# Fitting an antibody to a surface of Cas2

How can one binder satisfy greasy, polar and charged groups that lie side by side? This site on the CRISPR-associated endoribonuclease Cas2 combines nonpolar side chains that favor burial, asparagines that need well-aligned hydrogen-bond partners, and lysines that are already comfortable in water. Here we compare variants of an antibody Fv against it. All structures and binding outcomes below are computed predictions, and none comes from an assay.

Target sequence: MKNYNFAYVFYDIGDKESEVGKRRVTKVFKICKKYFLHHQKSVFKGEITPANFIKFESEIKKVTDKNLDTITILRLFRQTDVKEIIIGENDSDKIFL

Starting antibody: VH: QVQLQESGPGLVKPSETLSLTCTVSGFKDEDFAYHWVRQAPGKGLEWLGVIVDDDSAPYNTPFTSRLTISVDTSKNQFSLKLSSVTAADTAVYYCARNDPDDNWHWGQGTLVTVSS VL: EIVLTQSPDFQSVTPKEKVTITCRASQSVSKYLHWYQQKPDQSPKLLIKHISTLMSGIPSRFSGSGSGTDFTLTINSLEAEDAATYYCQQNLQFPITFGQGTKLEIK

HC and LC mark residues of the antibody's heavy and light chains, and residues without a prefix belong to Cas2. Numbering is sequential along each chain. Each round makes replacements in the incumbent, the best design so far.

## Round 1

Does HC A33→I + LC Y32→H sacrifice binding strength?

Prediction: No, strength is about preserved, and the starting design remains the incumbent.

In CDR-H1, HC A33 only grazes A51, whereas isoleucine packs against A51 and K55. In CDR-L1, histidine keeps the tyrosine's contact with T49 and trades packing on E47 for a hydrogen bond. Elsewhere, HC D53 gains polar links to K55, S58 and K62, while HC V52 leaves A51 and HC P58 leaves I54. The gains and losses may cancel.

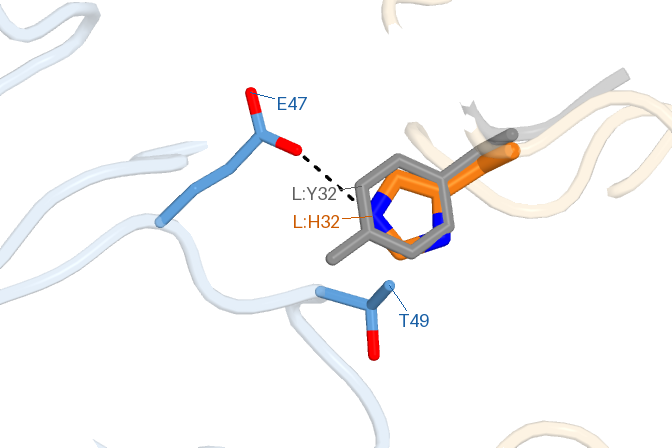
LC Y32→H beside E47 and T49, with the old side chain gray, the new one orange and target residues blue. Each close-up shows one of several predicted models, with close polar atoms joined by dashes; the discussion ignores those that don't recur across predictions.

## Round 2

If HC S56→W + LC Q93→D were adopted, would the pair be worth keeping?

Prediction: No, modelled binding declines sharply.

In the incumbent, HC S56 in CDR-H2 rests on I54, and LC Q93 in CDR-L3 packs against N3 and hydrogen-bonds to N5. The variant cannot be placed reliably on Cas2, so its contacts are unknown. Tryptophan may be too bulky, or the shorter, charged aspartate may be a poor substitute for glutamine's amide.

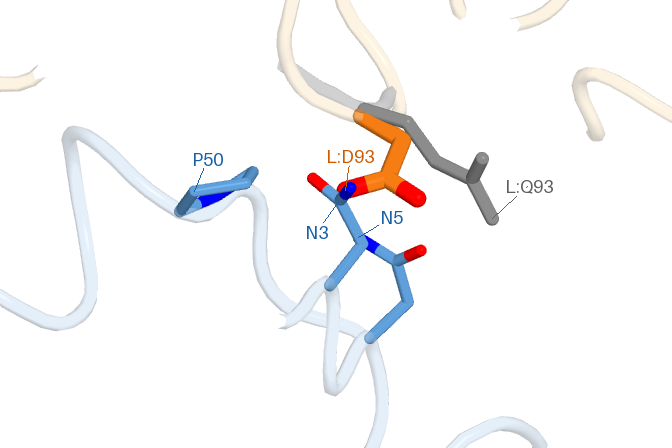
LC Q93→D near N3, N5 and P50, with the variant laid onto the incumbent's pose.

## Round 3

In which direction does LC Y32→L + LC F94→L shift affinity?

Prediction: Downward; expected affinity drops a long way.

LC Y32 lies against E47 and T49, while LC F94 covers M1, P50 and A51 and hydrogen-bonds to N3 through its backbone. With both leucines, no trustworthy binding arrangement emerges. Leucine is hydrophobic but lacks a ring's broad face, so shape plausibly matters at one or both positions.

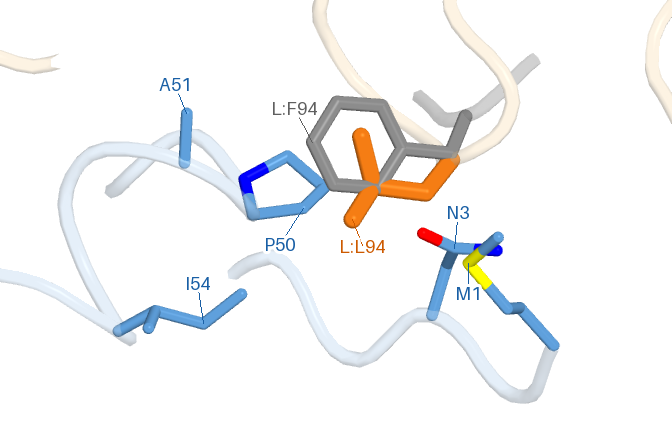
LC F94→L among M1, N3, P50, A51 and I54.

## Round 4

Does the LC L92→F variant show enhanced affinity over the incumbent?

Prediction: Yes, computed affinity is enhanced, and this variant becomes the incumbent.

At this CDR-L3 position, both residues pack against the strand residues N5 and E47 and make a backbone hydrogen bond to N5. The partners are unchanged, so they alone do not explain the gain. The flat ring may cover the same surface more closely.

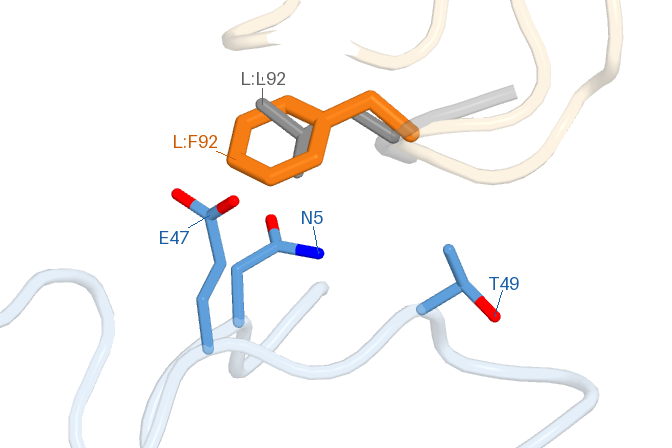
LC L92→F beside N5, E47 and T49.

## Round 5

What happens to binding when the antibody carries HC F32→Y + LC F94→L?

Prediction: Binding probably deteriorates, and the incumbent stays.

HC position 32 only brushes K55 with either ring. Leucine at LC 94 retains M1, P50 and the backbone bond to N3, but loses A51. Thinner coverage of this nonpolar patch is a likely cause, consistent with round 3, although neither round tests that leucine alone.

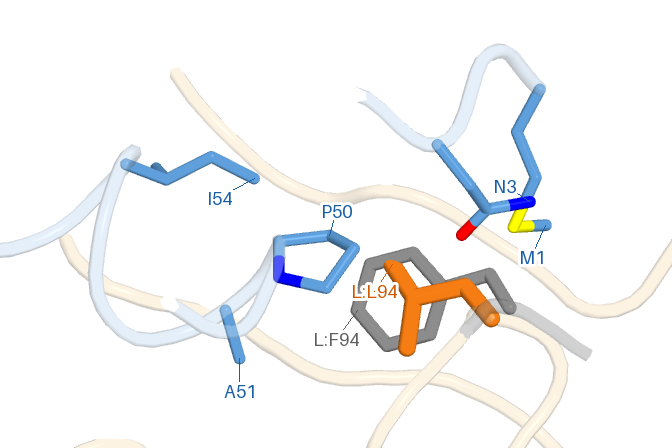
LC F94→L with M1, N3, P50, A51 and I54 around it.

## Round 6

Does HC E30→D cost any binding strength?

Prediction: No, modelled strength holds about level, and the incumbent keeps its glutamate.

This CDR-H1 glutamate makes only glancing contact with K55 here, while the shorter aspartate forms a salt bridge with K62. Exposed charges give up some hydration when they pair, which may be why the new bridge brings no clear benefit.

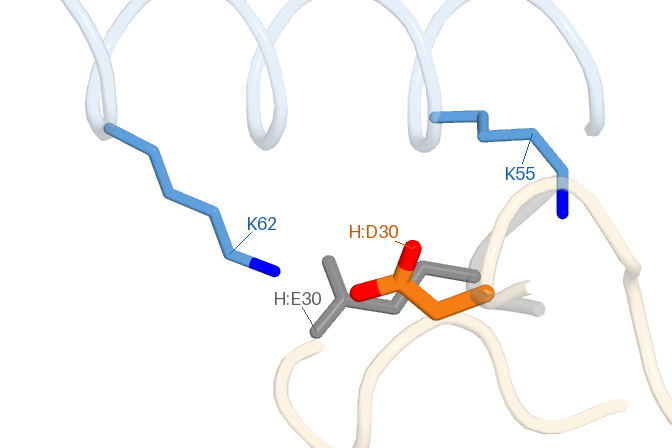
HC E30→D near K55 and K62.

## Round 7

Would HC D29→F + HC A33→L be worth keeping for binding purposes?

Prediction: Yes, computed binding improves, and both replacements enter the incumbent.

HC position 29 has no persistent contact with Cas2 before or after. At HC 33, leucine turns alanine's marginal touch on A51 into packing against A51 and K55, whose long hydrocarbon stem suits a nonpolar neighbor. LC F94 also gains I54, while HC D31 loses both a salt bridge to K34 and an unfavorable approach to E59.

Better filling beside the helix is a tempting explanation. However, isoleucine reaches the same partners in round 1 without a net gain, and HC F29 could act indirectly on the loop, so the credit stays with the pair.

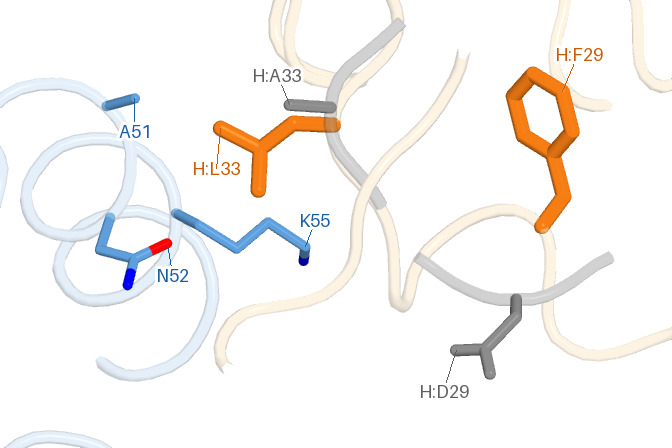
HC D29→F + HC A33→L, shown with A51, N52 and K55.

## Round 8

Which way does LC F92→N + LC F94→V move affinity?

Prediction: Downward; affinity likely falls steeply.

The incumbent's LC F92 covers N5 and E47, and LC F94 spans M1, P50, A51 and I54. The variant has no dependable pose to inspect. Exchanging both rings for a small amide and a short branched chain probably strips away much of the packing that CDR-L3 supplies.

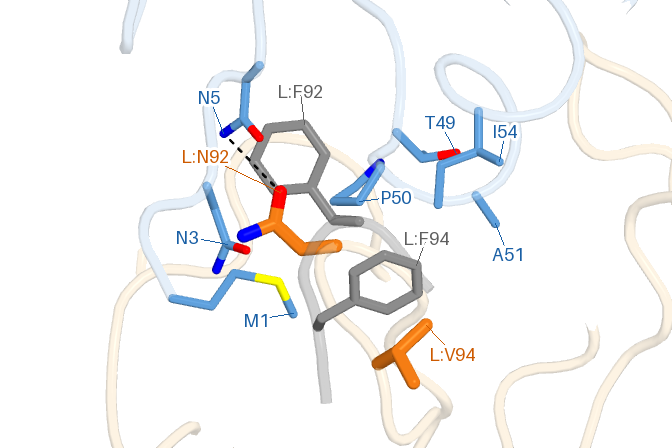
LC F92→N + LC F94→V, shown with M1, N3, N5, T49, P50, A51 and I54.

## Round 9

Does HC D101→S give higher affinity than the incumbent has?

Prediction: No, expected affinity is comparable, and the aspartate stays.

Neither residue at this CDR-H3 position touches Cas2 consistently. With no steady partner across the interface, the negative charge appears dispensable.

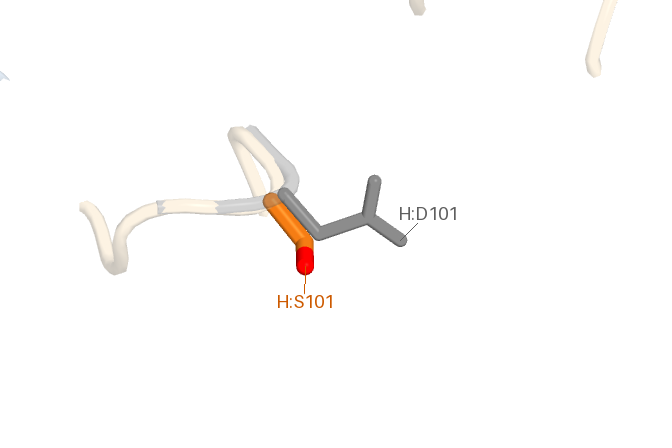
HC D101→S, with no target residue close enough to draw.

## Round 10

How does binding respond when the antibody carries HC D99→N?

Prediction: Binding probably stays level, leaving the incumbent unchanged.

Also in CDR-H3, aspartate and asparagine both merely skim N52. The replacement removes a charge while roughly preserving shape, which suggests that this charge contributes little.

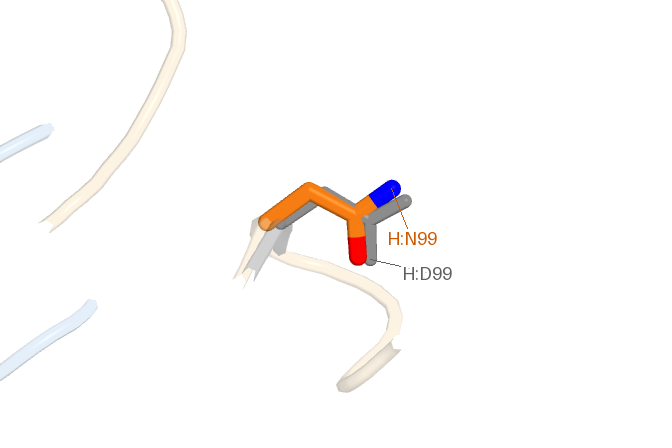
HC D99→N, with no target residue within drawing range.

## Round 11

Does HC D31→I + LC Q93→N sacrifice binding strength?

Prediction: Yes, computed strength is lost, and the pair is set aside.

Where HC D31 hardly meets K55, isoleucine packs against K55, E59 and K62 and makes a backbone hydrogen bond to K55. LC N93 keeps glutamine's contacts with N3 and N5, and HC P100 gains packing on K55. However, the backbone bond from HC E30 to K55 disappears, as does the hydrogen bond from HC D53 to S58. Those losses, or covering charged residues with a greasy one, may outweigh the added packing.

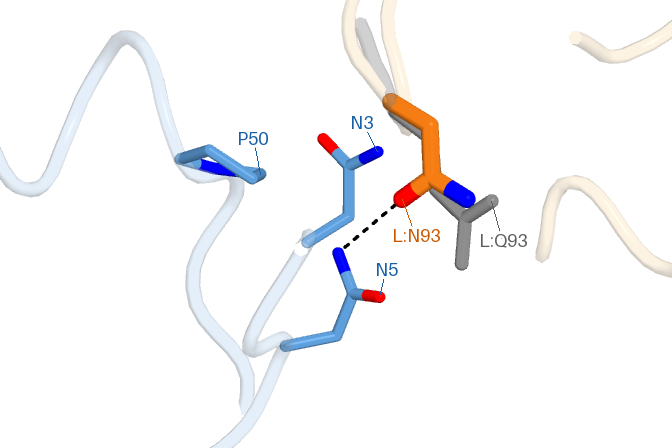
LC Q93→N beside N3, N5 and P50.

## Round 12

If HC K28→S + LC N91→G were adopted, would it earn its place?

Prediction: No, modelled binding declines with it.

HC position 28 has no lasting target contact in either form, and LC position 91 only grazes T49 in both. HC V52 even gains packing on S58, so the contacts do not explain the decline. One possibility is that glycine loosens CDR-L3.

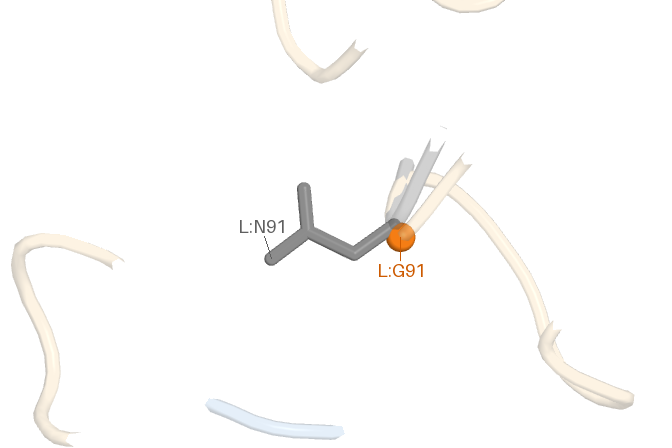
LC N91→G, with no target residue near enough to show.

## Round 13

In which direction does LC Q93→T shift affinity for Cas2?

Prediction: Downward; affinity likely drops, so glutamine stays.

Threonine still packs against N3 but loses the hydrogen bond to N5, and HC L33 loses its packing on K55. Although threonine is polar, its hydroxyl sits close to the backbone and probably cannot reach as glutamine's amide does.

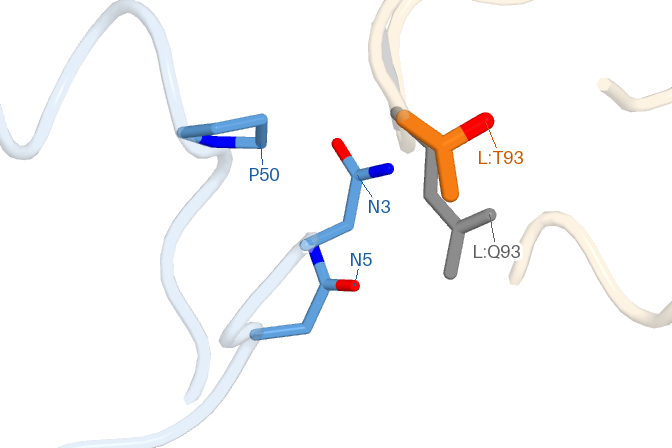
LC Q93→T near N3, N5 and P50.

## Round 14

Does the HC S56→T + HC P58→L variant show enhanced affinity?

Prediction: No, computed affinity is diminished relative to the incumbent.

In CDR-H2, HC S56 has no steady contact at this stage, and threonine reaches I54. Leucine keeps proline's contact with I54 and adds M1. Meanwhile, LC F94 loses I54 and HC D53 loses its salt bridge to K62. The new side chains may gain their contacts at the expense of more useful ones.

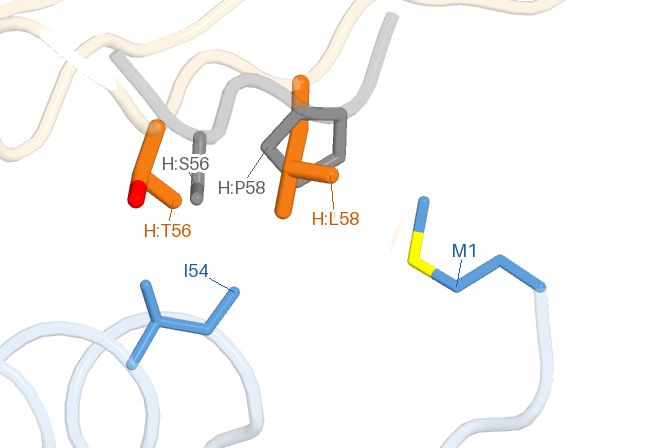
HC S56→T + HC P58→L beside M1 and I54.

## Round 15

What happens to binding with HC D55→G + HC P58→M?

Prediction: Binding probably improves, and this variant becomes the incumbent.

Neither residue at HC 55 holds a target contact. At HC 58, methionine packs against M1, whereas proline lies on I54. HC D53 gains a salt bridge to K55, and HC D54 takes over from it in hydrogen-bonding to S58.

Reaching M1 cannot be the whole explanation, because leucine does so in round 14. Flexible methionine may fit without displacing LC F94 from I54, and glycine may let the loop settle differently, but their effects are not separated.

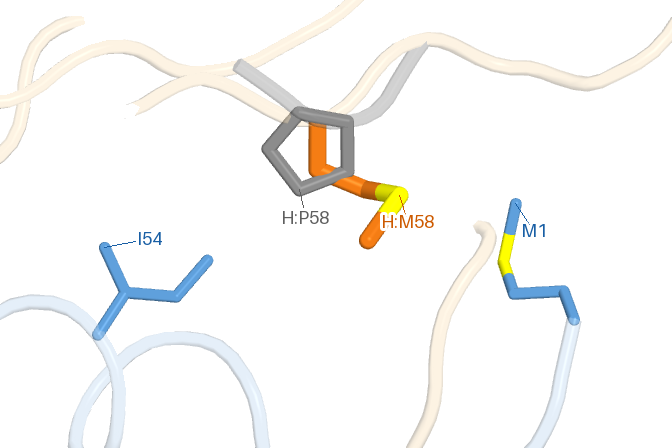
HC P58→M beside M1 and I54.

## Round 16

Does HC F32→W give up binding strength?

Prediction: No, expected strength is about the same, and the incumbent stands.

Tryptophan, like phenylalanine, only brushes K55, so the larger ring finds little to cover. The salt bridge from HC D53 to K55 disappears without evident cost, suggesting that it is not decisive.

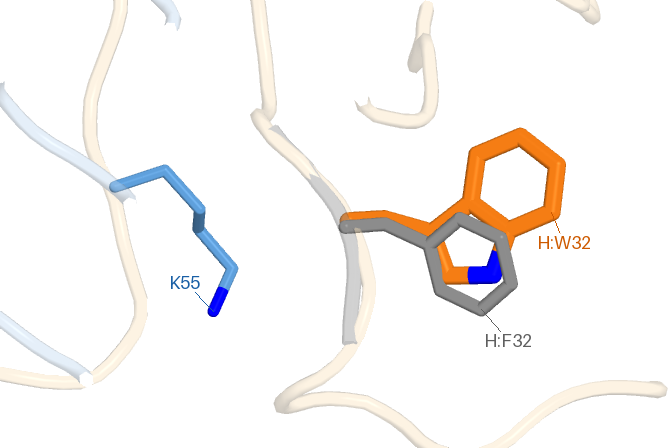
HC F32→W near K55.

## The resulting design

The best design overall is the round 15 variant, which carries HC D29→F + HC A33→L + HC D55→G + HC P58→M + LC L92→F. It is predicted to bind far better than the starting antibody, and its interface is modelled with confidence.

Final sequence: VH: QVQLQESGPGLVKPSETLSLTCTVSGFKFEDFLYHWVRQAPGKGLEWLGVIVDDGSAMYNTPFTSRLTISVDTSKNQFSLKLSSVTAADTAVYYCARNDPDDNWHWGQGTLVTVSS VL: EIVLTQSPDFQSVTPKEKVTITCRASQSVSKYLHWYQQKPDQSPKLLIKHISTLMSGIPSRFSGSGSGTDFTLTINSLEAEDAATYYCQQNFQFPITFGQGTKLEIK

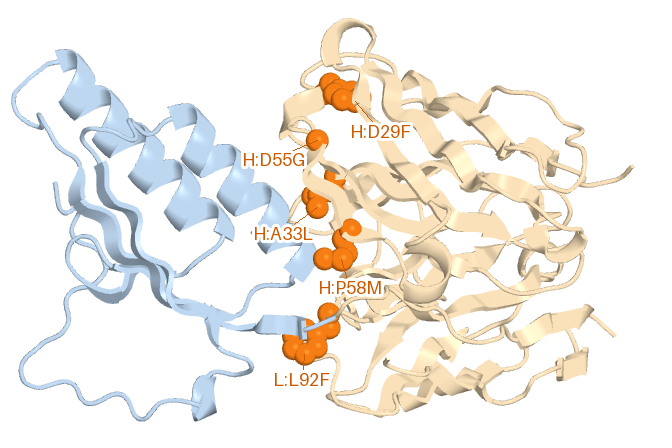
The whole complex, with Cas2 pale blue, the antibody pale orange and the side chains that differ from the start as orange spheres.

## What Cas2 wants from a binder

The predictions favor a CDR-L3 with two aromatic rings flanking an amide. LC F92 covers N5 and E47, LC Q93 hydrogen-bonds to N5, and LC F94 spreads over M1, P50, A51 and I54. Single replacements support the first two choices, while the case for LC F94 rests on paired ones. Nearby, LC Y32 lies on E47 and T49, and LC S30 hydrogen-bonds to E47.

On the heavy chain, the favored design uses nonpolar side chains for packing: HC L33 and HC V52 against the helix bearing A51, I54 and K55, HC M58 against M1, and HC P100 against Y35. The acidic HC D53 meets K55 and K62, and HC D54 meets S58. Of these positions, only HC 33 and HC 58 are varied, always alongside another replacement.

The predictions argue against shrinking the CDR-L3 rings, shortening LC Q93, or adding packing that displaces existing contacts. They offer little reward for an extra salt bridge, a larger ring at HC 32, or removing the charge at HC 99 or HC 101.